# Binding a strand edge and its neighboring helix on leucine-responsive regulatory protein

An exposed β-strand edge offers backbone hydrogen bonds that water can satisfy as readily as a protein can, so a binder must also fit the side chains around it. On the target here, leucine-responsive regulatory protein from Alphaproteobacteria, the strand and an adjacent helix mix hydrophobic side chains with polar ones. All structures and binding outcomes below are computed, and none is a measurement.

Target sequence: MLDSTDTRLLSALQKDAHLTAHQLGEMLNLSPSQAGRRRQRLEAEGYITGYAARLDPLKLGLQVQGFIQVHLGTHGPEQSASFARMVDTRPEITSAWTMTGEADYLLHVYCDDLSALNRLLHQVILPHPAVARVHSQIVMDQLKRDAPLPT

Starting 68-residue minibinder: SEKELTISLFYDKKENVYLYVEAKELEEGKYKVTIDKRGDVESVIIYAKDSKEVLRFMLSIYEEFKSQ

The predicted pose of the binder on its target:
Amino acid sequence: MLDSTDTRLLSALQKDAHLTAHQLGEMLNLSPSQAGRRRQRLEAEGYITGYAARLDPLKLGLQVQGFIQVHLGTHGPEQSASFARMVDTRPEITSAWTMTGEADYLLHVYCDDLSALNRLLHQVILPHPAVARVHSQIVMDQLKRDAPLPT
Amino acid sequence: SEKELTISLFYDKKENVYLYVEAKELEEGKYKVTIDKRGDVESVIIYAKDSKEVLRFMLSIYEEFKSQ
């Protein structure tokens, strides 16, 4: 169970994961050892799932961002597992969800350019036996990026 | 084959000034492109070797709309 100090620690770490136990202690009125133990407990309990760098896709040459809605023509555990395995093989697909509503899957993708998106659509997704309909949406502007989860 | 592909973009320039462009593959190499500017909708058929040409066309419409 989270107390108010835990939620303040999580809020601070979402903004700057490089904070030291000393800095957290100063912010939270804890000793460095107390802050460190709280952070370690929150990691062990799974509230903090990990740390990773955030990168600028455009500086990496990833000029196209899109969302791909996929509707399967045939449903079942085997078809879903086969599709999920295909998704897992593609580095262009950075996130994937099963969805309520019309589409069965939503894929978040980054591609180098339009040619790469075309290949992903026509050579990977559409040929999959379970796939019936694909609606690819190109991101024109990203208005909000990586905001902290509310705590 | 019997599979369906649609590619779309939406750009909201400001309240009631938007662009929506949708390309639906009717058959290999033939696309219906629907263009909605502020509710003024029109469609055109284009023939393209692959969807890359269609994507370029759609983006050119976006760039023109954005620059106005």
């Amino acid at each position: 169970m989270l107390d108010s100090t835990d939620t303040r620690l999580l809020s601070a770490l979402q903004k700057d994961a490089h904070l030291t136990a000393h800095q957290l202690g100063e912010m939270l009125n804890l000793s460095p050892s107390q802050a460190g133990r709280r952070r370690q407990r929150l990691e062990a309990e799974g509230y903090i799932t990990g740390y990773a760098a955030r990168l600028d896709p455009l500086k990496l040459g990833l000029q196209v961002q899109g969302f791909i809605q996929v509707h399967l023509g045939t449903h079942g555990p085997e078809q879903s597992a086969s599709f999920a395995r295909m998704v897992d093989t593609r580095p262009e697909i950075t996130s994937a969800w099963t969805m309520t509503g019309e589409a069965d899957y939503l894929l978040h993708v980054y591609c180098d350019d339009l040619s790469a998106l075309n290949r992903l659509l026509h050579q990977v997704i559409l040929p999959h036996p379970a796939v019936a309909r694909v609606h690819s949406q190109i991101v024109m502007d990203q208005l909000k990026r990586d905001a902290p989860l509310p705590t | 084959s019997e599979k369906e592909l649609t590619i779309s973009l939406f750009y909201d320039k400001k309240e009631n000034v938007y662009l929506y462009v949708e390309a639906k593959e009717l058959e290999e190499g033939k696309y219906k492109v629907t263009i909605d500017k502020r509710g003024d909708v029109e469609s055109v058929i284009i023939y393209a070797k692959d969807s890359k040409e269609v994507l370029r066309f759609m983006l050119s419409i976006y760039e023109e709309f954005k620059s106005q």

At the start, binder residues E4, T6 and S8 pair through their backbones with target residues A132, V134, S136 and I138. The binder's helix lies against the target helix from L114 to H122 and extends to target M140. Each step applies one or more replacements to the baseline, the best design up to that point.

## The paired strand and its flanks

Step 1 tests L9M, at a leucine on the binder's first strand that rests against target M140. If L9M is introduced, binding is predicted to weaken, and the baseline stands. The variant has no reliable bound pose, so any reason is tentative: a flexible, unbranched methionine may fill this space less firmly than leucine.

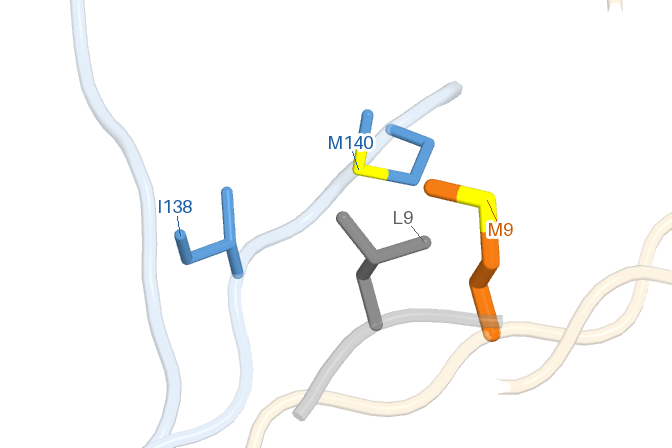
L9M, laid onto the earlier design's pose near target I138 and M140, with the old side chain in gray, the new one in orange and target residues in blue. Throughout, dashed lines are the polar contacts of just the one model drawn; the text goes by what most predictions agree on, which may be fewer bonds.

Step 2 makes E25R on the binder's second strand, where the glutamate only grazes target H122. In predicted binding, the E25R variant is greatly improved, and it becomes the baseline. The arginine brushes target H122 and L126, and binder Y11 now meets target M140. These modest changes do not readily explain so large a gain, although the charge reversal may alter how the binder settles.

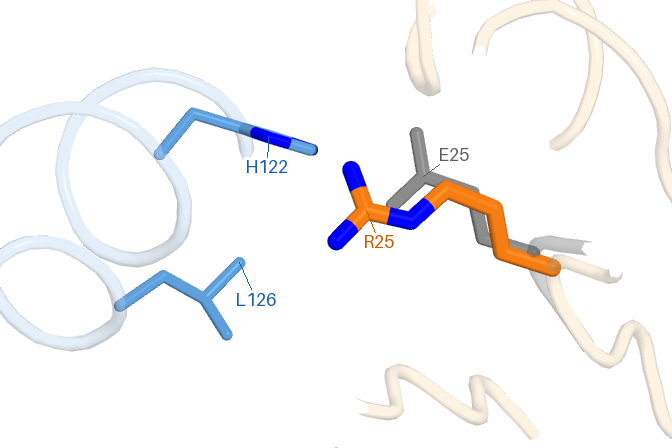
E25R beside target H122 and L126.

Step 3, Y62F, removes the hydroxyl from a tyrosine on the binder's helix that lies against target M140. The binder bearing Y62F is expected to engage the target far less tightly than the baseline does. The ring still meets M140 and binder K52 gains contact with target L114, but binder Y11 loses M140. The hydroxyl may help organize this end of the interface.

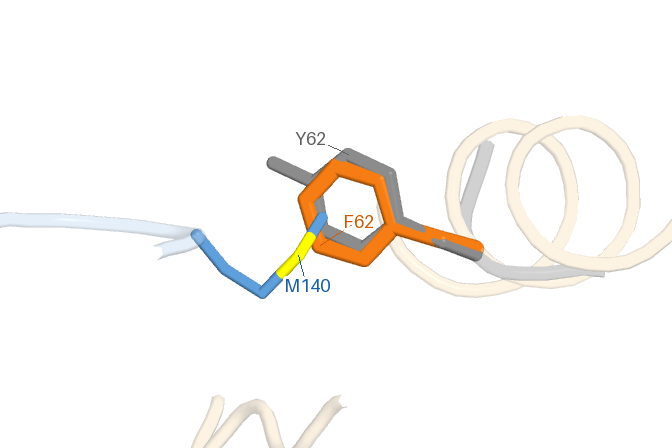
Y62F beside target M140.

Step 4 combines L5F/K52H. Binder L5 nestles against target L126 and V134, while binder K52 touches and hydrogen-bonds to target S115. Computationally, this variant compares very unfavorably with the baseline, and its position on the target is uncertain. Phenylalanine may crowd the hydrophobic patch, or histidine may fail to reach S115; the two effects cannot be separated.

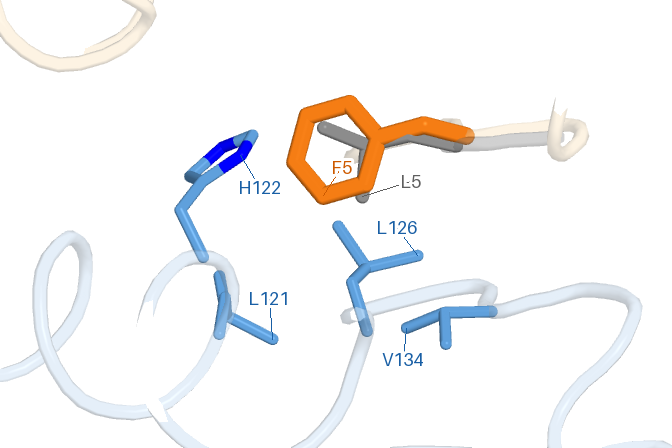
L5F among target L121, H122, L126 and V134.

Step 5 applies L9V to the binder leucine that contacts target M140. With L9V in place, modelled binding weakens sharply, and no dependable pose emerges. Valine is shorter and branches nearer the backbone. Together with L9M, this suggests that the position depends on leucine's particular shape as well as its hydrophobicity.

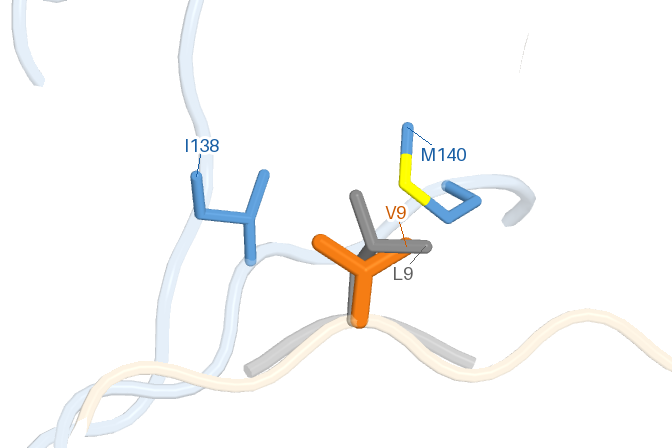
L9V near target I138 and M140.

Step 6 is S8T. The binder serine touches and hydrogen-bonds to target H135, and its backbone pairs with target S136 and I138. In terms of predicted binding, the S8T variant is severely impaired. Threonine keeps all these interactions, so the contacts leave the loss unexplained, though the added methyl group may be hard to accommodate.

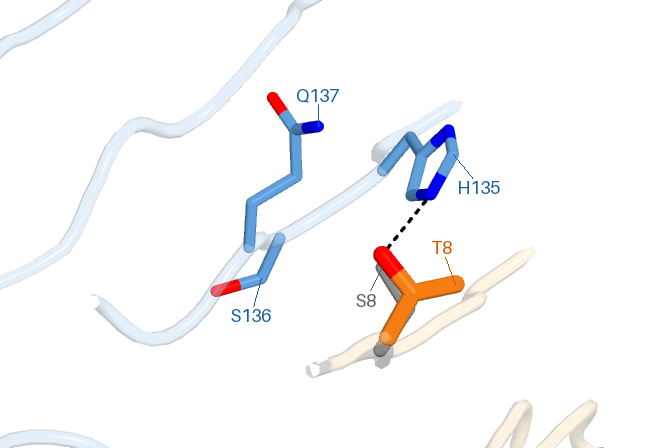
S8T alongside target H135, S136 and Q137.

## The helix face and the adjoining sheet

Step 7, K52E, reverses the charge of the binder lysine that touches and hydrogen-bonds to target S115. The binder bearing K52E is predicted to engage the target more tightly than the baseline does, and the replacement is carried forward with E25R. The glutamate gives up the hydrogen bond but lies against target L114, S115 and N118. Binder D50 and S51 gain contact with N118, and binder R56 with L114, while S51 no longer rests on target H122. Replacing the long, positive lysine may let the two helices fit together more closely.

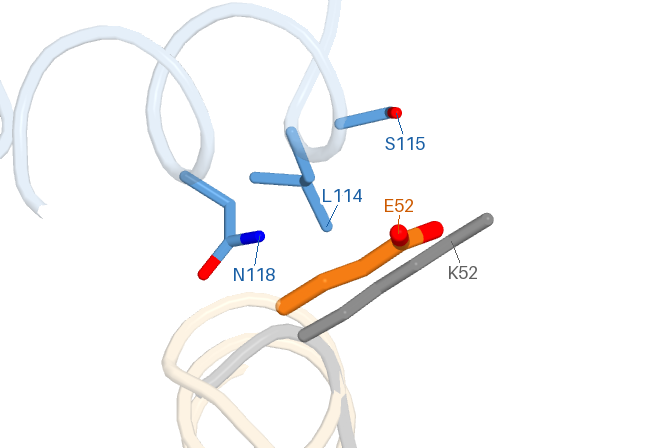
K52E with target L114, S115 and N118.

Step 8 pairs F10I/R56W. Binder F10 is at the fringe of target M140, and binder R56 leans on target L114. In the computed comparison, this variant binds much less favorably than the baseline and cannot be placed with confidence. Tryptophan may be too bulky beside L114, or the binder's fold may need the phenylalanine ring, but neither change is tested alone.

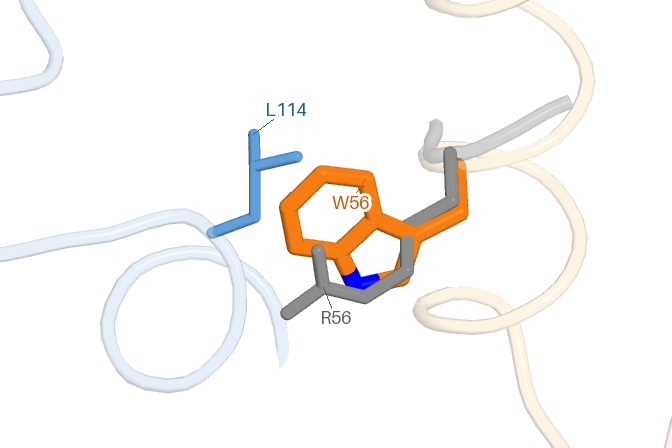
R56W beside target L114.

Step 9 introduces E4N/F10Y. Binder E4 pairs with the backbone of target A132 and V134 and lies along target R133, while binder F10 skims target M140. If both replacements are made, binding is expected to weaken greatly. Both positions keep their contacts, yet binder S51, E52 and L55 lose packing against target N118, L114 and I138, respectively. Losing a negative charge beside R133 is a plausible cost, although the new tyrosine hydroxyl could also be responsible.

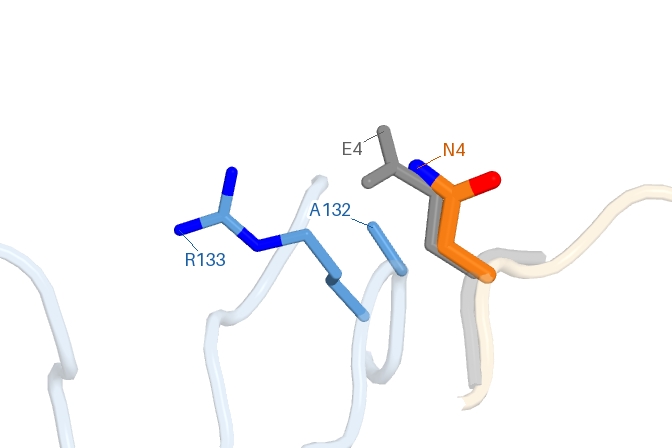
E4N next to target A132 and R133.

Step 10, L5W/D50S, changes the binder leucine that meets target L126 and V134 and the loop aspartate that meets target N118. The predicted binding of this variant is heavily impaired, with no well-defined pose. Both variants with an aromatic residue at binder position 5 fare poorly, which hints at limited room there, though each carries a second replacement.

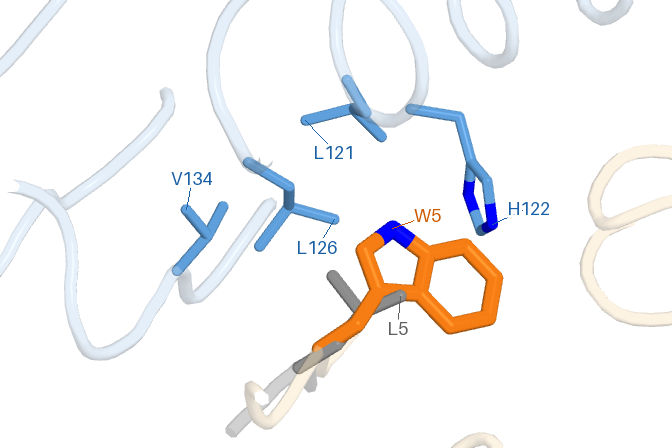
L5W among target L121, H122, L126 and V134.

## The amino terminus and the rim

Step 11 places S1D at the binder's amino terminus, where the serine has no persistent contact with the target. The binder bearing S1D is modelled to engage the target about as tightly as the baseline does, and the replacement is not kept. Aspartate likewise finds no steady partner, as would suit a position facing solvent.

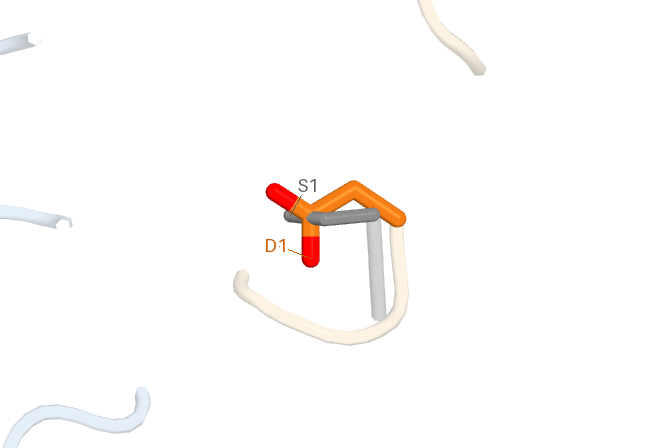
S1D, with no target residue near enough to be drawn.

Step 12 makes Y31A on the binder's third strand, at another residue without lasting target contact. Computationally, the binder carrying Y31A binds far less favorably than the baseline. Alanine also stays clear of the target, and binder S51 loses its packing against target N118. The effect is probably indirect, with the tyrosine supporting the fold that presents the binder's helix.

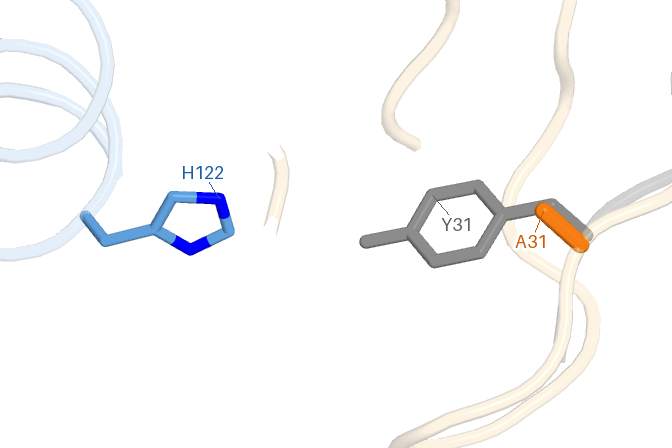
Y31A with target H122.

Step 13 tests K3H. The binder lysine hydrogen-bonds to the backbone of target loop residues L126, H128 and V131 and rests against L126 and V131. If K3H is introduced, predicted binding drops steeply, and the bound arrangement becomes uncertain. Lysine's long chain and ammonium group can serve several backbone carbonyls at once, which a short, rigid histidine probably cannot match.

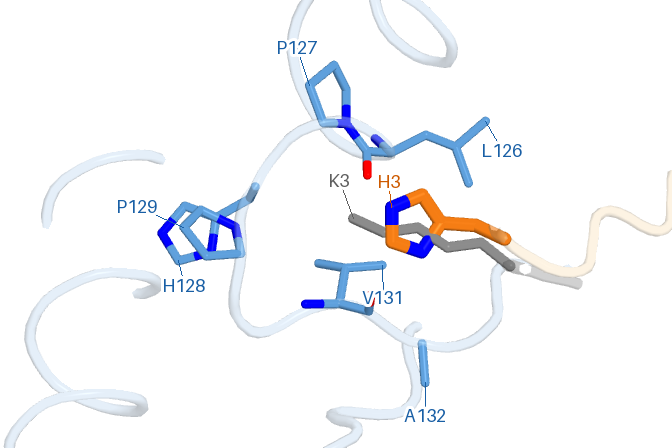
K3H with target L126, P127, H128, P129, V131 and A132.

## The surroundings of target N118

Step 14 combines D12K/L55M. Binder D12 has no stable target contact, while binder L55 sits against target L114 and I138. In modelled binding, the D12K/L55M variant is improved, and both replacements join the baseline. K12 stays off the target, whereas M55 keeps the leucine's partners and adds target L117 and N118. Binder I7 now meets target I138. Binder S51 trades its backbone hydrogen bond to N118 for one through its side chain and again rests on target H122, while it and binder D50 lose packing against N118. Methionine's longer reach is a likely contributor, but a charge effect from D12K cannot be excluded.

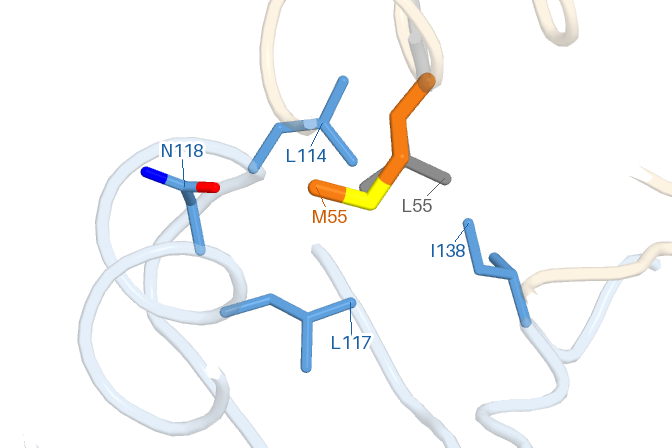
L55M among target L114, L117, N118 and I138.

Step 15 makes D50T/E52T. In this baseline, binder D50 only brushes target N118, and binder E52 contacts target L114, S115 and N118, with a hydrogen bond to S115 and another from its backbone to N118. The binder bearing both threonines is predicted to engage the target about as tightly as the baseline does, so the baseline stays. T50 remains marginal. T52 keeps its packing against L114 and N118 but loses S115 and the hydrogen bonds, while the backbone of binder S51 regains a bond to N118. The S115 interaction appears to be dispensable or compensated.

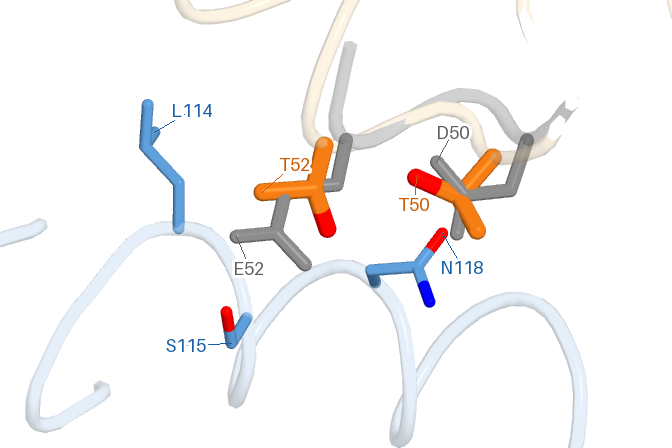
E52T and D50T with target L114, S115 and N118.

Step 16, K3H/D50V, changes the binder lysine that bonds to the backbone of target L126, H128 and V131, along with the aspartate at the edge of target N118. Computationally, this variant compares very unfavorably with the baseline. H3 keeps hydrogen bonds to L126 and V131 but loses the bond to H128 and the packing against V131. V50 stays peripheral, and binder S51 gains a backbone bond to N118. Because K3H alone is also very costly, histidine is the likelier cause.

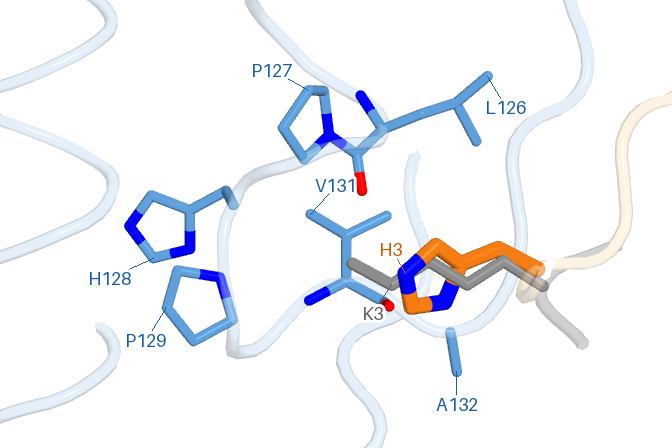
K3H, from the K3H/D50V variant, with target L126, P127, H128, P129, V131 and A132.

## The whole interface

The best design carries D12K/E25R/K52E/L55M. It is predicted to bind far better than the start, with a confidently modelled interface.

Final sequence: SEKELTISLFYKKKENVYLYVEAKRLEEGKYKVTIDKRGDVESVIIYAKDSEEVMRFMLSIYEEFKSQ

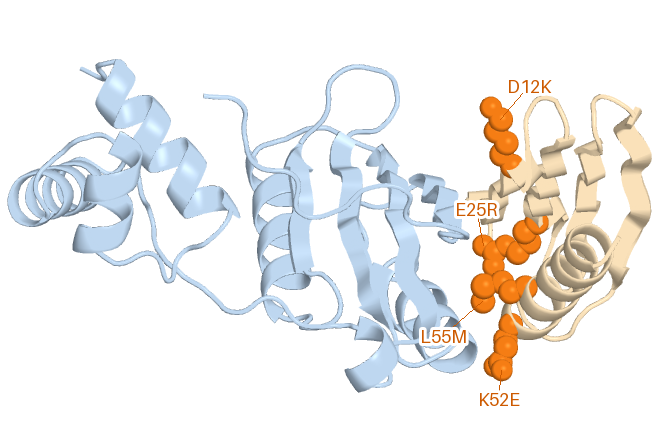
The final complex, with the target in pale blue, the binder in pale orange and side chains that differ from the start as orange spheres.

The predictions favor a binder that pairs with the target strand through positions 4, 6 and 8 and reaches the target loop backbone with a lysine at position 3. Along that binder strand, they prefer serine to threonine at 8 and leucine to methionine or valine at 9. Paired replacements suggest, less firmly, keeping glutamate at 4, leucine at 5 and phenylalanine at 10.

On the binder's helix, the predictions favor glutamate over lysine at 52, with threonine apparently tolerated, and tyrosine at 62 beside target M140. Methionine at 55, tested only with D12K, spans the target's helix and strand. Outside the main contacts, arginine at 25 and tyrosine at 31 are strongly preferred. The changes to avoid are histidine at 3, alanine at 31, phenylalanine at 62 and, probably, large aromatic side chains at 5 or 56.